# Interface mutations in a minibinder against a Helicobacter pyrophosphokinase

The target was 2-amino-4-hydroxy-6-hydroxymethyldihydropteridine pyrophosphokinase from Helicobacter.

Target sequence: MMREILTSRFFPSLFKKRLDFSNRVVLGLGSNLKNPLKILKNCFLYFKNHSKIGKIFSSPIYINPPFGYTKQPNFYNATIILKTSLSLRHFFALVFYIERRFGRQRKRDFKDAPRTLDIDIIAFNQVILRQNDLALPHPKWSERDSVLVPLALQQILFKKGEW

Starting binder sequence: MKKIKITDKVVALLARSVFENNGHREFEFTEEEIRLDIDAGKEFKKSIGDPKFYERIDEVIEKLKKKLQ

This is the structural model for those sequences.
């Protein structure tokens, strides 16, 4: 099984803004579209340029073959840690918007339909939540190398206190 | 833009390091697992070939060596 780490502009990166917001969010990103690096870059830049998002820190990309018996492209996974003034509810709405904007799948595609951009909220501050549509921390984060590998790489690259 | 291939041993090292850093002490790793992770760290350092990672990977390896004491 072939697994790879990809480093490129914005993966990894750390950007600090003057305003320091209080809510800390950990995100898992995934895409296997034909240009997944571009999709992940667009997603990162949208978060980075958002007025309610301050400090933002991305992992290198982890390239990971699809699970099971499939001919789909490899998955590109990354993690983002960021600070925001948005509430959990408003942040969840922002995630939904970004997924639709950058990961939109065409309804009438009948062959080779591209995979969407997936954004999981892994953690929001120390919130513990168990509801039908949202569980925090994400219940499967500790079982997925698509989350664990990028997180480990972020922790290796940057000293504690930088984040 | 650089791509580096990694083995399942390196993936295991990286996954375990997240649990250590997050204070998940209920995960007790055997001495054999720690030794395998030290070897995987040396392998990762060699394959990544990026000076930004060298000091940090050495720190991970040294933490693991201290657990064997």
């Amino acid at each position: 099984m072939m697994r790879e780490i990809l480093t490129s502009r914005f993966f990894p990166s750390l950007f600090k803004k003057r305003l320091d917001f209080s809510n800390r969010v950990v995100l898992g990103l995934g895409s296997n579209l034909k240009n997944p690096l571009k999709i992940l870059k667009n997603c990162f830049l949208y978060f980075k340029n958002h007025s309610k998002i301050g400090k933002i820190f991305s992992s290198p990309i982890y390239i990971n073959p699809p699970f099971g018996y499939t001919k789909q492209p490899n998955f590109y996974n990354a993690t983002i840690i960021l600070k925001t003034s948005l509430s959990l509810r408003h942040f969840f709405a922002l995630v939904f918007y970004i997924e639709r904007r950058f990961g939109r799948q065409r309804k009438r595609d009948f062959k080779d339909a591209p995979r969407t951009l997936d954004i999981d909220i892994i953690a929001f501050n120390q919130v513990i939540l168990r509801q039908n549509d949202l569980a925090l921390p994400h219940p499967k984060w500790s079982e997925r190398d698509s989350v664990l590998v990028p997180l480990a790489l972020q922790q290796i690259l940057f000293k504690k206190g930088e984040w | 833009m650089k791509k580096i291939k990694i083995t399942d041993k390196v993936v295991a090292l990286l996954a375990r390091s997240v649990f250590e850093n997050n204070g998940h002490r209920e995960f007790e790793f055997t001495e054999e697992e720690i030794r395998l992770d030290i070897d995987a760290g040396k392998e990762f350092k060699k394959s990544i070939g990026d000076p930004k990672f060298y000091e940090r990977i050495d720190e991970v390896i040294e933490k693991l060596k201290k657990k064997l004491q």

All structures and outcomes reported here came from computed predictions of the interface, not from measurements.

## The binder's strand and the patch around target Trp141

Design 1 changed binder valine 18 to phenylalanine, histidine 24 to lysine and arginine 56 to lysine, and scored below the starting binder, which remained the incumbent (the best design so far). Phe18 reached target Trp141, but Lys24 lost its contact with that ring, and Lys56 no longer touched target Lys159. These losses may have outweighed the gain.

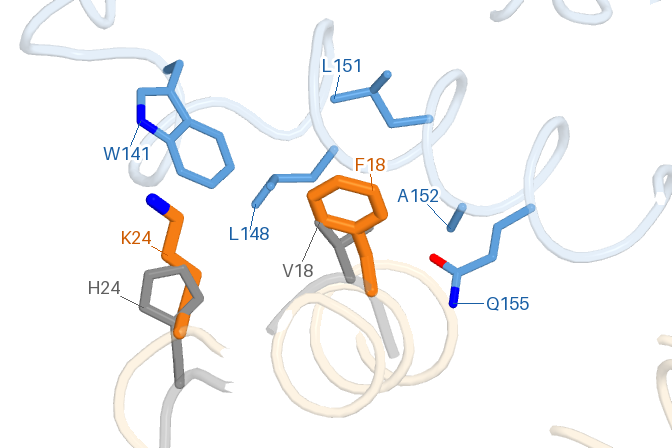
Valine 18 to phenylalanine and histidine 24 to lysine near target Trp141 and Leu148, with old side chains gray, new ones orange and target residues blue. Only one of the repeated predictions is pictured each time, with dashes for its possible hydrogen bonds; the text counts only contacts that most of the models share.

Design 2 combined isoleucine 4 to lysine, isoleucine 6 to valine and serine 17 to alanine. Predicted affinity was lower. The backbone hydrogen bonds to target Ile5 and Arg3 survived, and binder Ser17 had made only marginal contact, so the contacts offered little explanation.

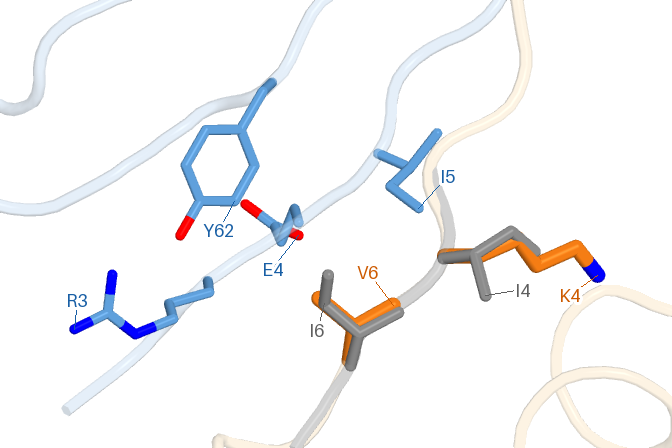
Isoleucine 6 to valine and isoleucine 4 to lysine beside target Arg3 and Ile5.

With isoleucine 4 to tryptophan, arginine 56 to isoleucine and valine 60 to aspartate, design 3 scored far below the incumbent. Trp4 added contacts with target Ile5 and Thr7, while Ile56 lost target Lys159. Asp60 put a charge where valine had grazed target Ile156, plausibly at a cost in this nonpolar region.

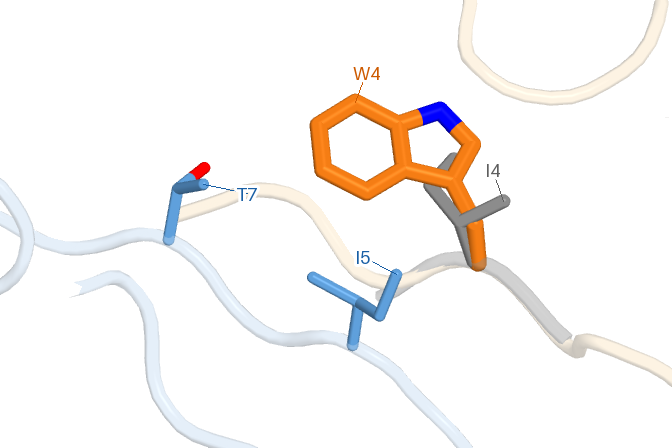
Isoleucine 4 to tryptophan with target Ile5 and Thr7.

Design 4 carried methionine 1 to tyrosine, isoleucine 6 to glutamine and arginine 56 to methionine, and the modelled interface deteriorated sharply. The binder could not be placed reliably, leaving its new contacts unknown. Polar glutamine may have been a poor substitute for an isoleucine that had rested against target Arg3 and Ile5.

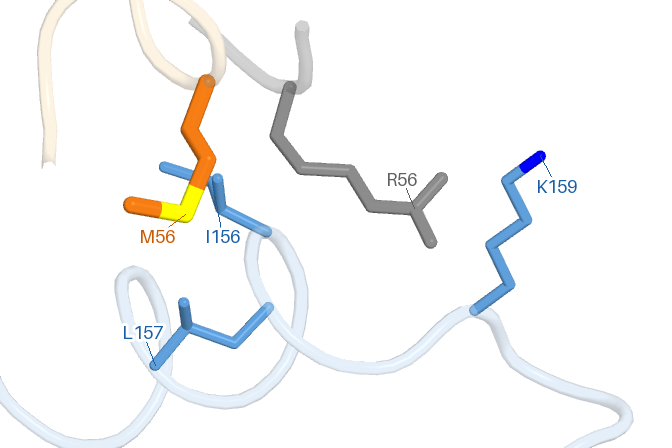
Arginine 56 to methionine with target Ile156, Leu157 and Lys159.

Design 5 introduced phenylalanine 19 to leucine, histidine 24 to phenylalanine and phenylalanine 53 to tyrosine, and scored above the incumbent. Leu19 kept the contacts with target Trp141, Ser142 and Leu148, while Phe24 covered Ser142 as well as Trp141. Tyr53 retained target Leu157 but left Ile156. A better nonpolar fit around the target tryptophan was a possible cause, although no mutation was isolated. All three were carried forward.

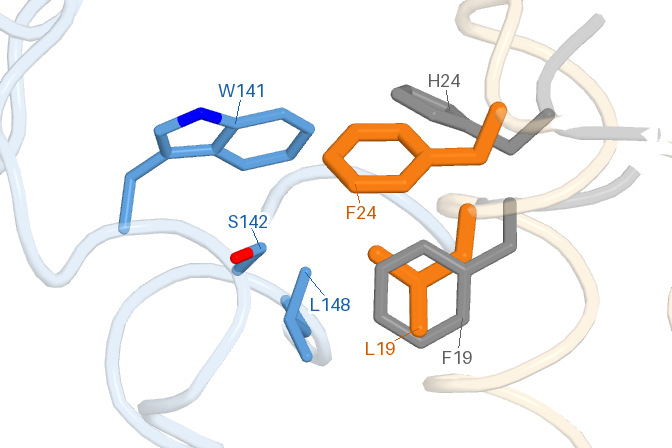
Phenylalanine 19 to leucine and histidine 24 to phenylalanine beside target Trp141, Ser142 and Leu148.

## The binder's helices and a connecting loop

In design 6, arginine 56 to asparagine alone left predicted affinity essentially unchanged. Asn56 stayed against target Ile156 and hydrogen-bonded to its backbone, perhaps offsetting the loss of target Lys159. Arginine thus appeared replaceable here, though the incumbent kept it.

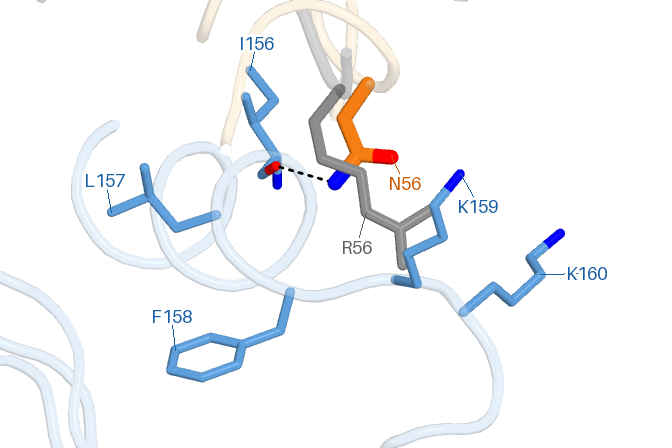
Arginine 56 to asparagine near target Ile156 and Lys159.

Design 7, glycine 49 to aspartate, scored about level with the incumbent and was not retained. Neither residue at this binder loop position made lasting contact with the target.

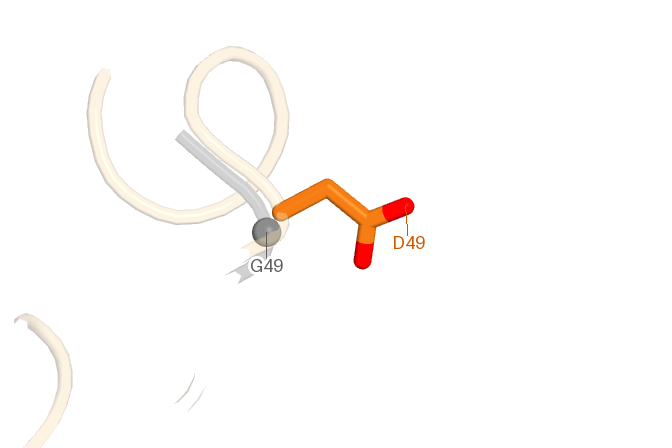
Glycine 49 to aspartate, with no target residue near enough to be drawn.

Design 8 combined methionine 1 to arginine, leucine 14 to alanine and phenylalanine 44 to tyrosine, and predicted affinity was much lower. Arg1 traded target Leu6 and Ser8 for Leu37, while Ala14 touched target Ala152 and Ile156. Tyr44 hydrogen-bonded to the backbone of target Leu153 and reached Ile156 and Leu157, but left Ile5. The smaller side chain at position 14, or a hydroxyl among nonpolar residues, may have cost more than the new contacts returned.

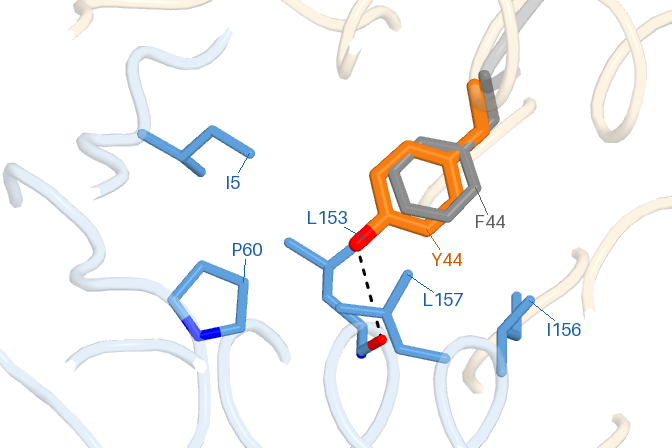
Phenylalanine 44 to tyrosine among target Ile5, Leu153 and Leu157, with the old binder laid onto the new pose.

Isoleucine 4 to valine, alanine 15 to tyrosine and arginine 56 to valine gave design 9, which scored far below the incumbent. Val4 preserved the strand pairing, and Val56 added target Leu157. Where alanine had met only target Leu148, Tyr15 also reached Trp141 and Val149 and hydrogen-bonded to Asp145. However, binder Val11 lost target Asp145 and binder Leu19 lost target Ser142, suggesting that the ring crowded its helical neighbours.

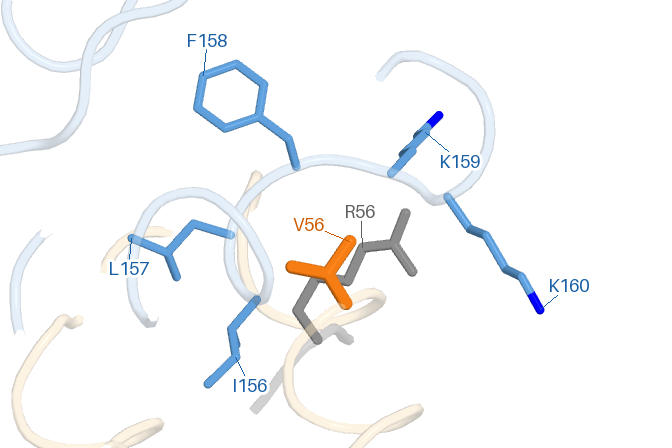
Arginine 56 to valine beside target Ile156, Leu157 and Lys159.

Design 10 changed leucine 19 to arginine, phenylalanine 44 to glutamine and arginine 56 to glutamate. The modelled interface deteriorated severely. Arg19 exchanged its packing for a hydrogen bond to the backbone of target Ser142, Gln44 and Glu56 disengaged, and the binder shifted. Polar side chains probably could not replace the hydrophobic anchors.

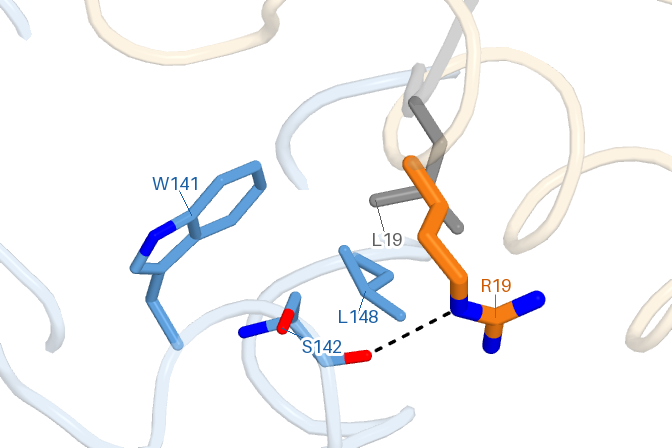
Leucine 19 to arginine with target Trp141, Ser142 and Leu148.

In design 11, the combination of lysine 2 to aspartate, alanine 15 to tryptophan and serine 17 to methionine was expected to reduce affinity greatly. Asp2 kept its backbone bond to target Thr7, and Met17 lay against target Ile156. Trp15 extended over the charged target residues Glu143, Arg144 and Asp145, and binder Val11 again lost Asp145. As in design 9, position 15 seemed to have little room.

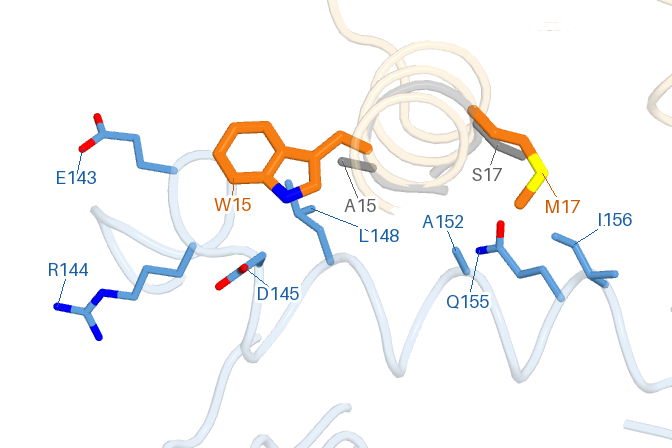
Alanine 15 to tryptophan and serine 17 to methionine near target Asp145, Leu148 and Ile156.

## The surface around target Ile156

Design 12 changed glycine 41 to isoleucine, and the modelled interface improved. Glycine had made no lasting contact, whereas Ile41 reached from the binder's second helix to target Ile156. Binder Phe44 gained target Pro60, Ile156 and Leu157, although binder Arg56 left Ile156. This single mutation probably helped by burying more nonpolar surface, and it entered the incumbent.

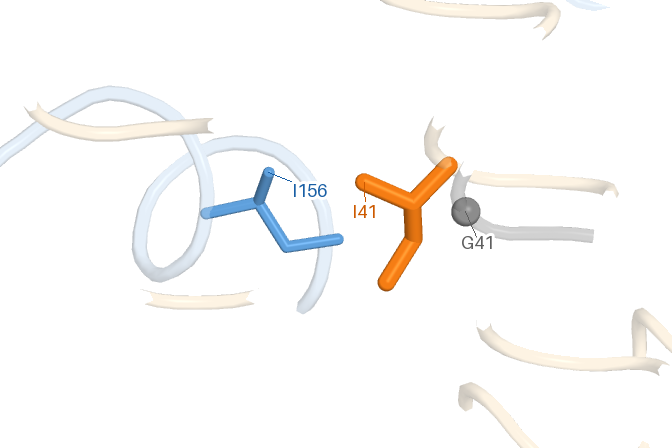
Glycine 41 to isoleucine beside target Ile156, with the old binder laid onto the new pose.

Design 13 combined isoleucine 4 to leucine, serine 17 to phenylalanine and aspartate 37 to leucine. Predicted affinity was higher. Leu4 kept the same contacts with target Ile5, and binder Leu37 stayed clear of the target. Where serine had only brushed target Ala152, Phe17 settled against Ile156, and binder Asn22 gained a hydrogen bond to target Gln155. Fuller burial of Ile156 was a plausible but unisolated cause. This design became the incumbent.

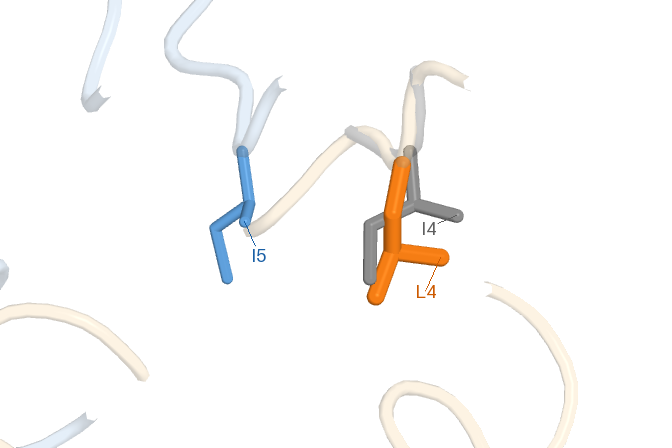
Isoleucine 4 to leucine beside target Ile5.

With isoleucine 41 to leucine, lysine 52 to glutamate and arginine 56 to lysine, design 14 scored about the same as the incumbent and did not replace it. Leu41 still covered target Ile156, and position 52 remained out of contact. Lys56 stayed against target Leu157, Phe158 and Lys159 but lacked arginine's hydrogen bonds to the Gln155 and Phe158 backbone, which therefore seemed dispensable.

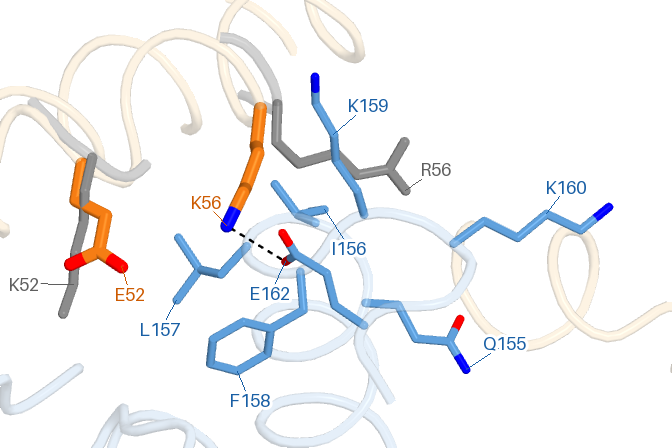
Arginine 56 to lysine and lysine 52 to glutamate with target Gln155, Phe158 and Lys159.

Design 15 carried lysine 3 to methionine, leucine 19 to valine and arginine 56 to methionine, and scored below the incumbent. Met3 added target Glu4 and Ile63, and Met56 kept arginine's packing without its hydrogen bonds. Val19 lost target Trp141 and Ser142 and only skimmed Leu148, so valine was perhaps too short. Binder Asn22 also lost its bond to target Gln155.

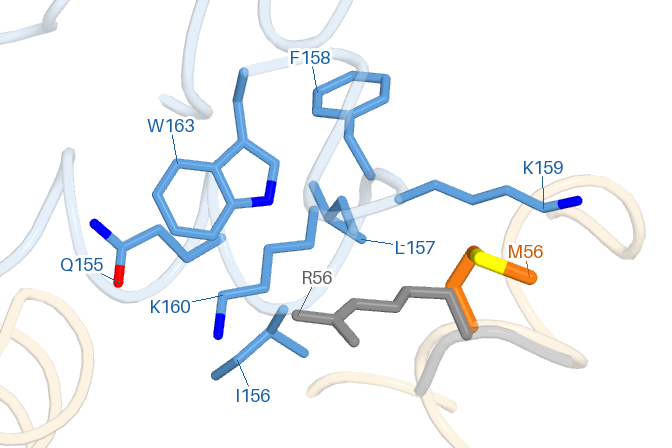
Arginine 56 to methionine beside target Leu157, Phe158 and Lys159.

## The edges near target Gln155 and Pro12

Design 16 introduced methionine 1 to phenylalanine, valine 18 to isoleucine and asparagine 22 to aspartate. Predicted affinity hardly moved, and the incumbent stood. Phe1 retained only target Ser8, while Ile18 preserved valine's nonpolar contacts. Asp22 formed a salt bridge with target Lys160, possibly compensating for the hydrogen bonds that binder positions 21 and 22 no longer made to target Gln155.

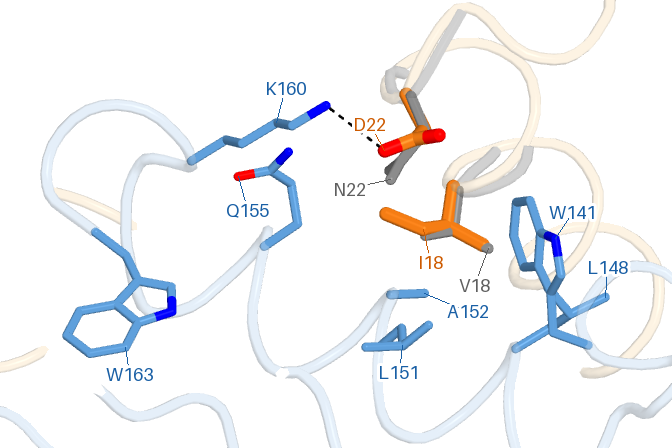
Valine 18 to isoleucine and asparagine 22 to aspartate near target Leu151, Gln155 and Lys160.

In design 17, leucine 4 to tyrosine, asparagine 22 to aspartate and tyrosine 53 to glycine were together expected to reduce affinity. Tyr4 kept leucine's contacts, but the hydrogen bonds to target Gln155 vanished, this time with no salt bridge from Asp22. Glycine gave up the tyrosine's contacts with target Pro12, Leu157 and Phe158, a likely further cost.

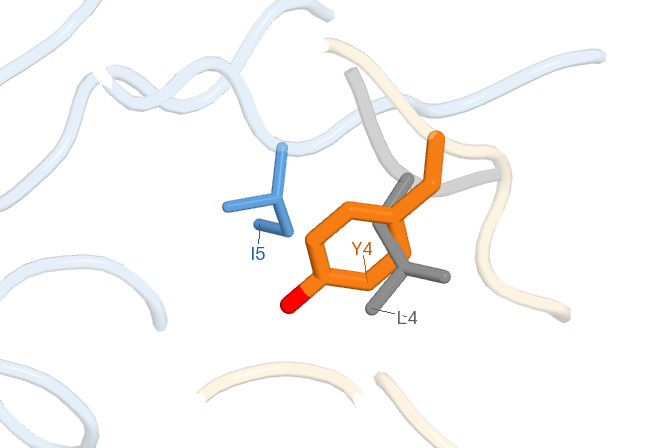
Leucine 4 to tyrosine beside target Ile5.

Design 18 changed valine 18 to arginine, asparagine 21 to aspartate and asparagine 22 to serine, and the modelled interface deteriorated. Arg18 left the patch formed by target Leu148, Leu151 and Ala152, which presumably suited a charge poorly. Asp21 made a salt bridge with target Lys160, but the asparagines' hydrogen bonds to Gln155 were gone.

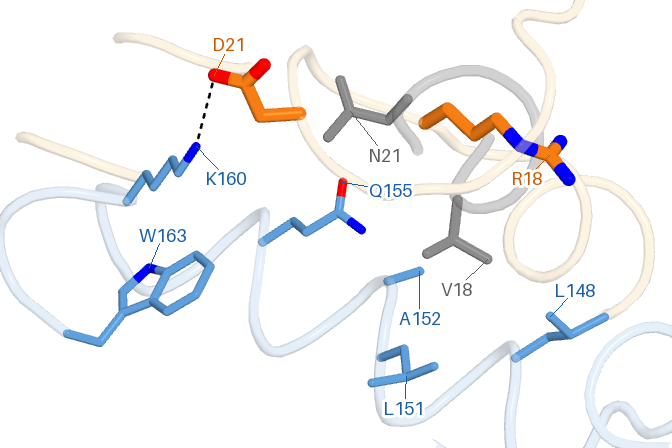
Valine 18 to arginine and asparagine 21 to aspartate near target Leu148, Gln155 and Lys160.

Design 19 combined leucine 19 to valine, tyrosine 53 to isoleucine and lysine 63 to arginine, and scored far below the incumbent. Val19 kept only target Leu148, Ile53 kept only target Leu157, and binder position 63 remained out of contact. The smaller side chains probably weakened both patches at once.

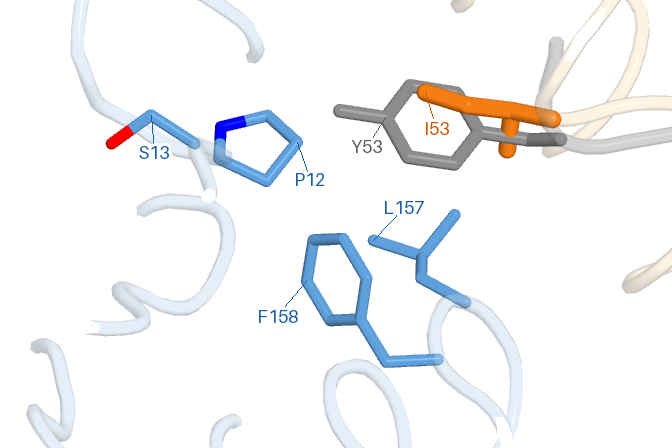
Tyrosine 53 to isoleucine with target Pro12, Leu157 and Phe158.

## The interface as a whole

Design 13 was the best overall, scoring far above the starting binder with a confidently predicted interface. It carried the mutations of designs 5, 12 and 13.

Final binder sequence: MKKLKITDKVVALLARFVLENNGFREFEFTEEEIRLLIDAIKEFKKSIGDPKYYERIDEVIEKLKKKLQ

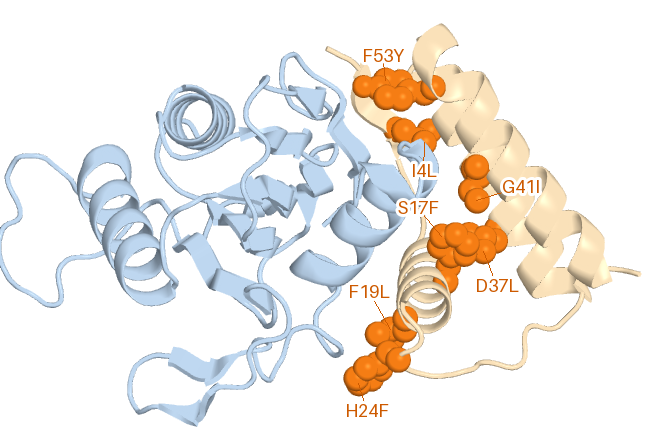
The final complex, with the target pale blue, the binder pale orange and side chains that differ from the start as orange spheres.

The predictions favored a binder that paired its backbone with the target's N-terminal strand and covered the hydrophobic C-terminal helix. Binder positions 2, 4 and 6 supplied the backbone hydrogen bonds, beside a salt bridge from binder Asp8 to target Arg3.

On the binder's first helix, they favored a small residue at 15, valine or isoleucine at 18, and leucine at 19, which joined loop residue Phe24 against target Trp141. Nonpolar side chains at binder positions 17, 41 and 44 surrounded target Ile156, with Ile41 the only gain shown in isolation, and an aromatic ring at 53 covered target Pro12, Leu157 and Phe158. Binder Asn21 and Asn22 provided hydrogen bonds to target Gln155, while position 56 tolerated asparagine or, in one combination, lysine.

The changes to avoid, all inferred from combined mutations, were bulky rings at binder position 15, charged or polar side chains at 18, 19 or 44, and side chains too short to span their patches at 19 or 53.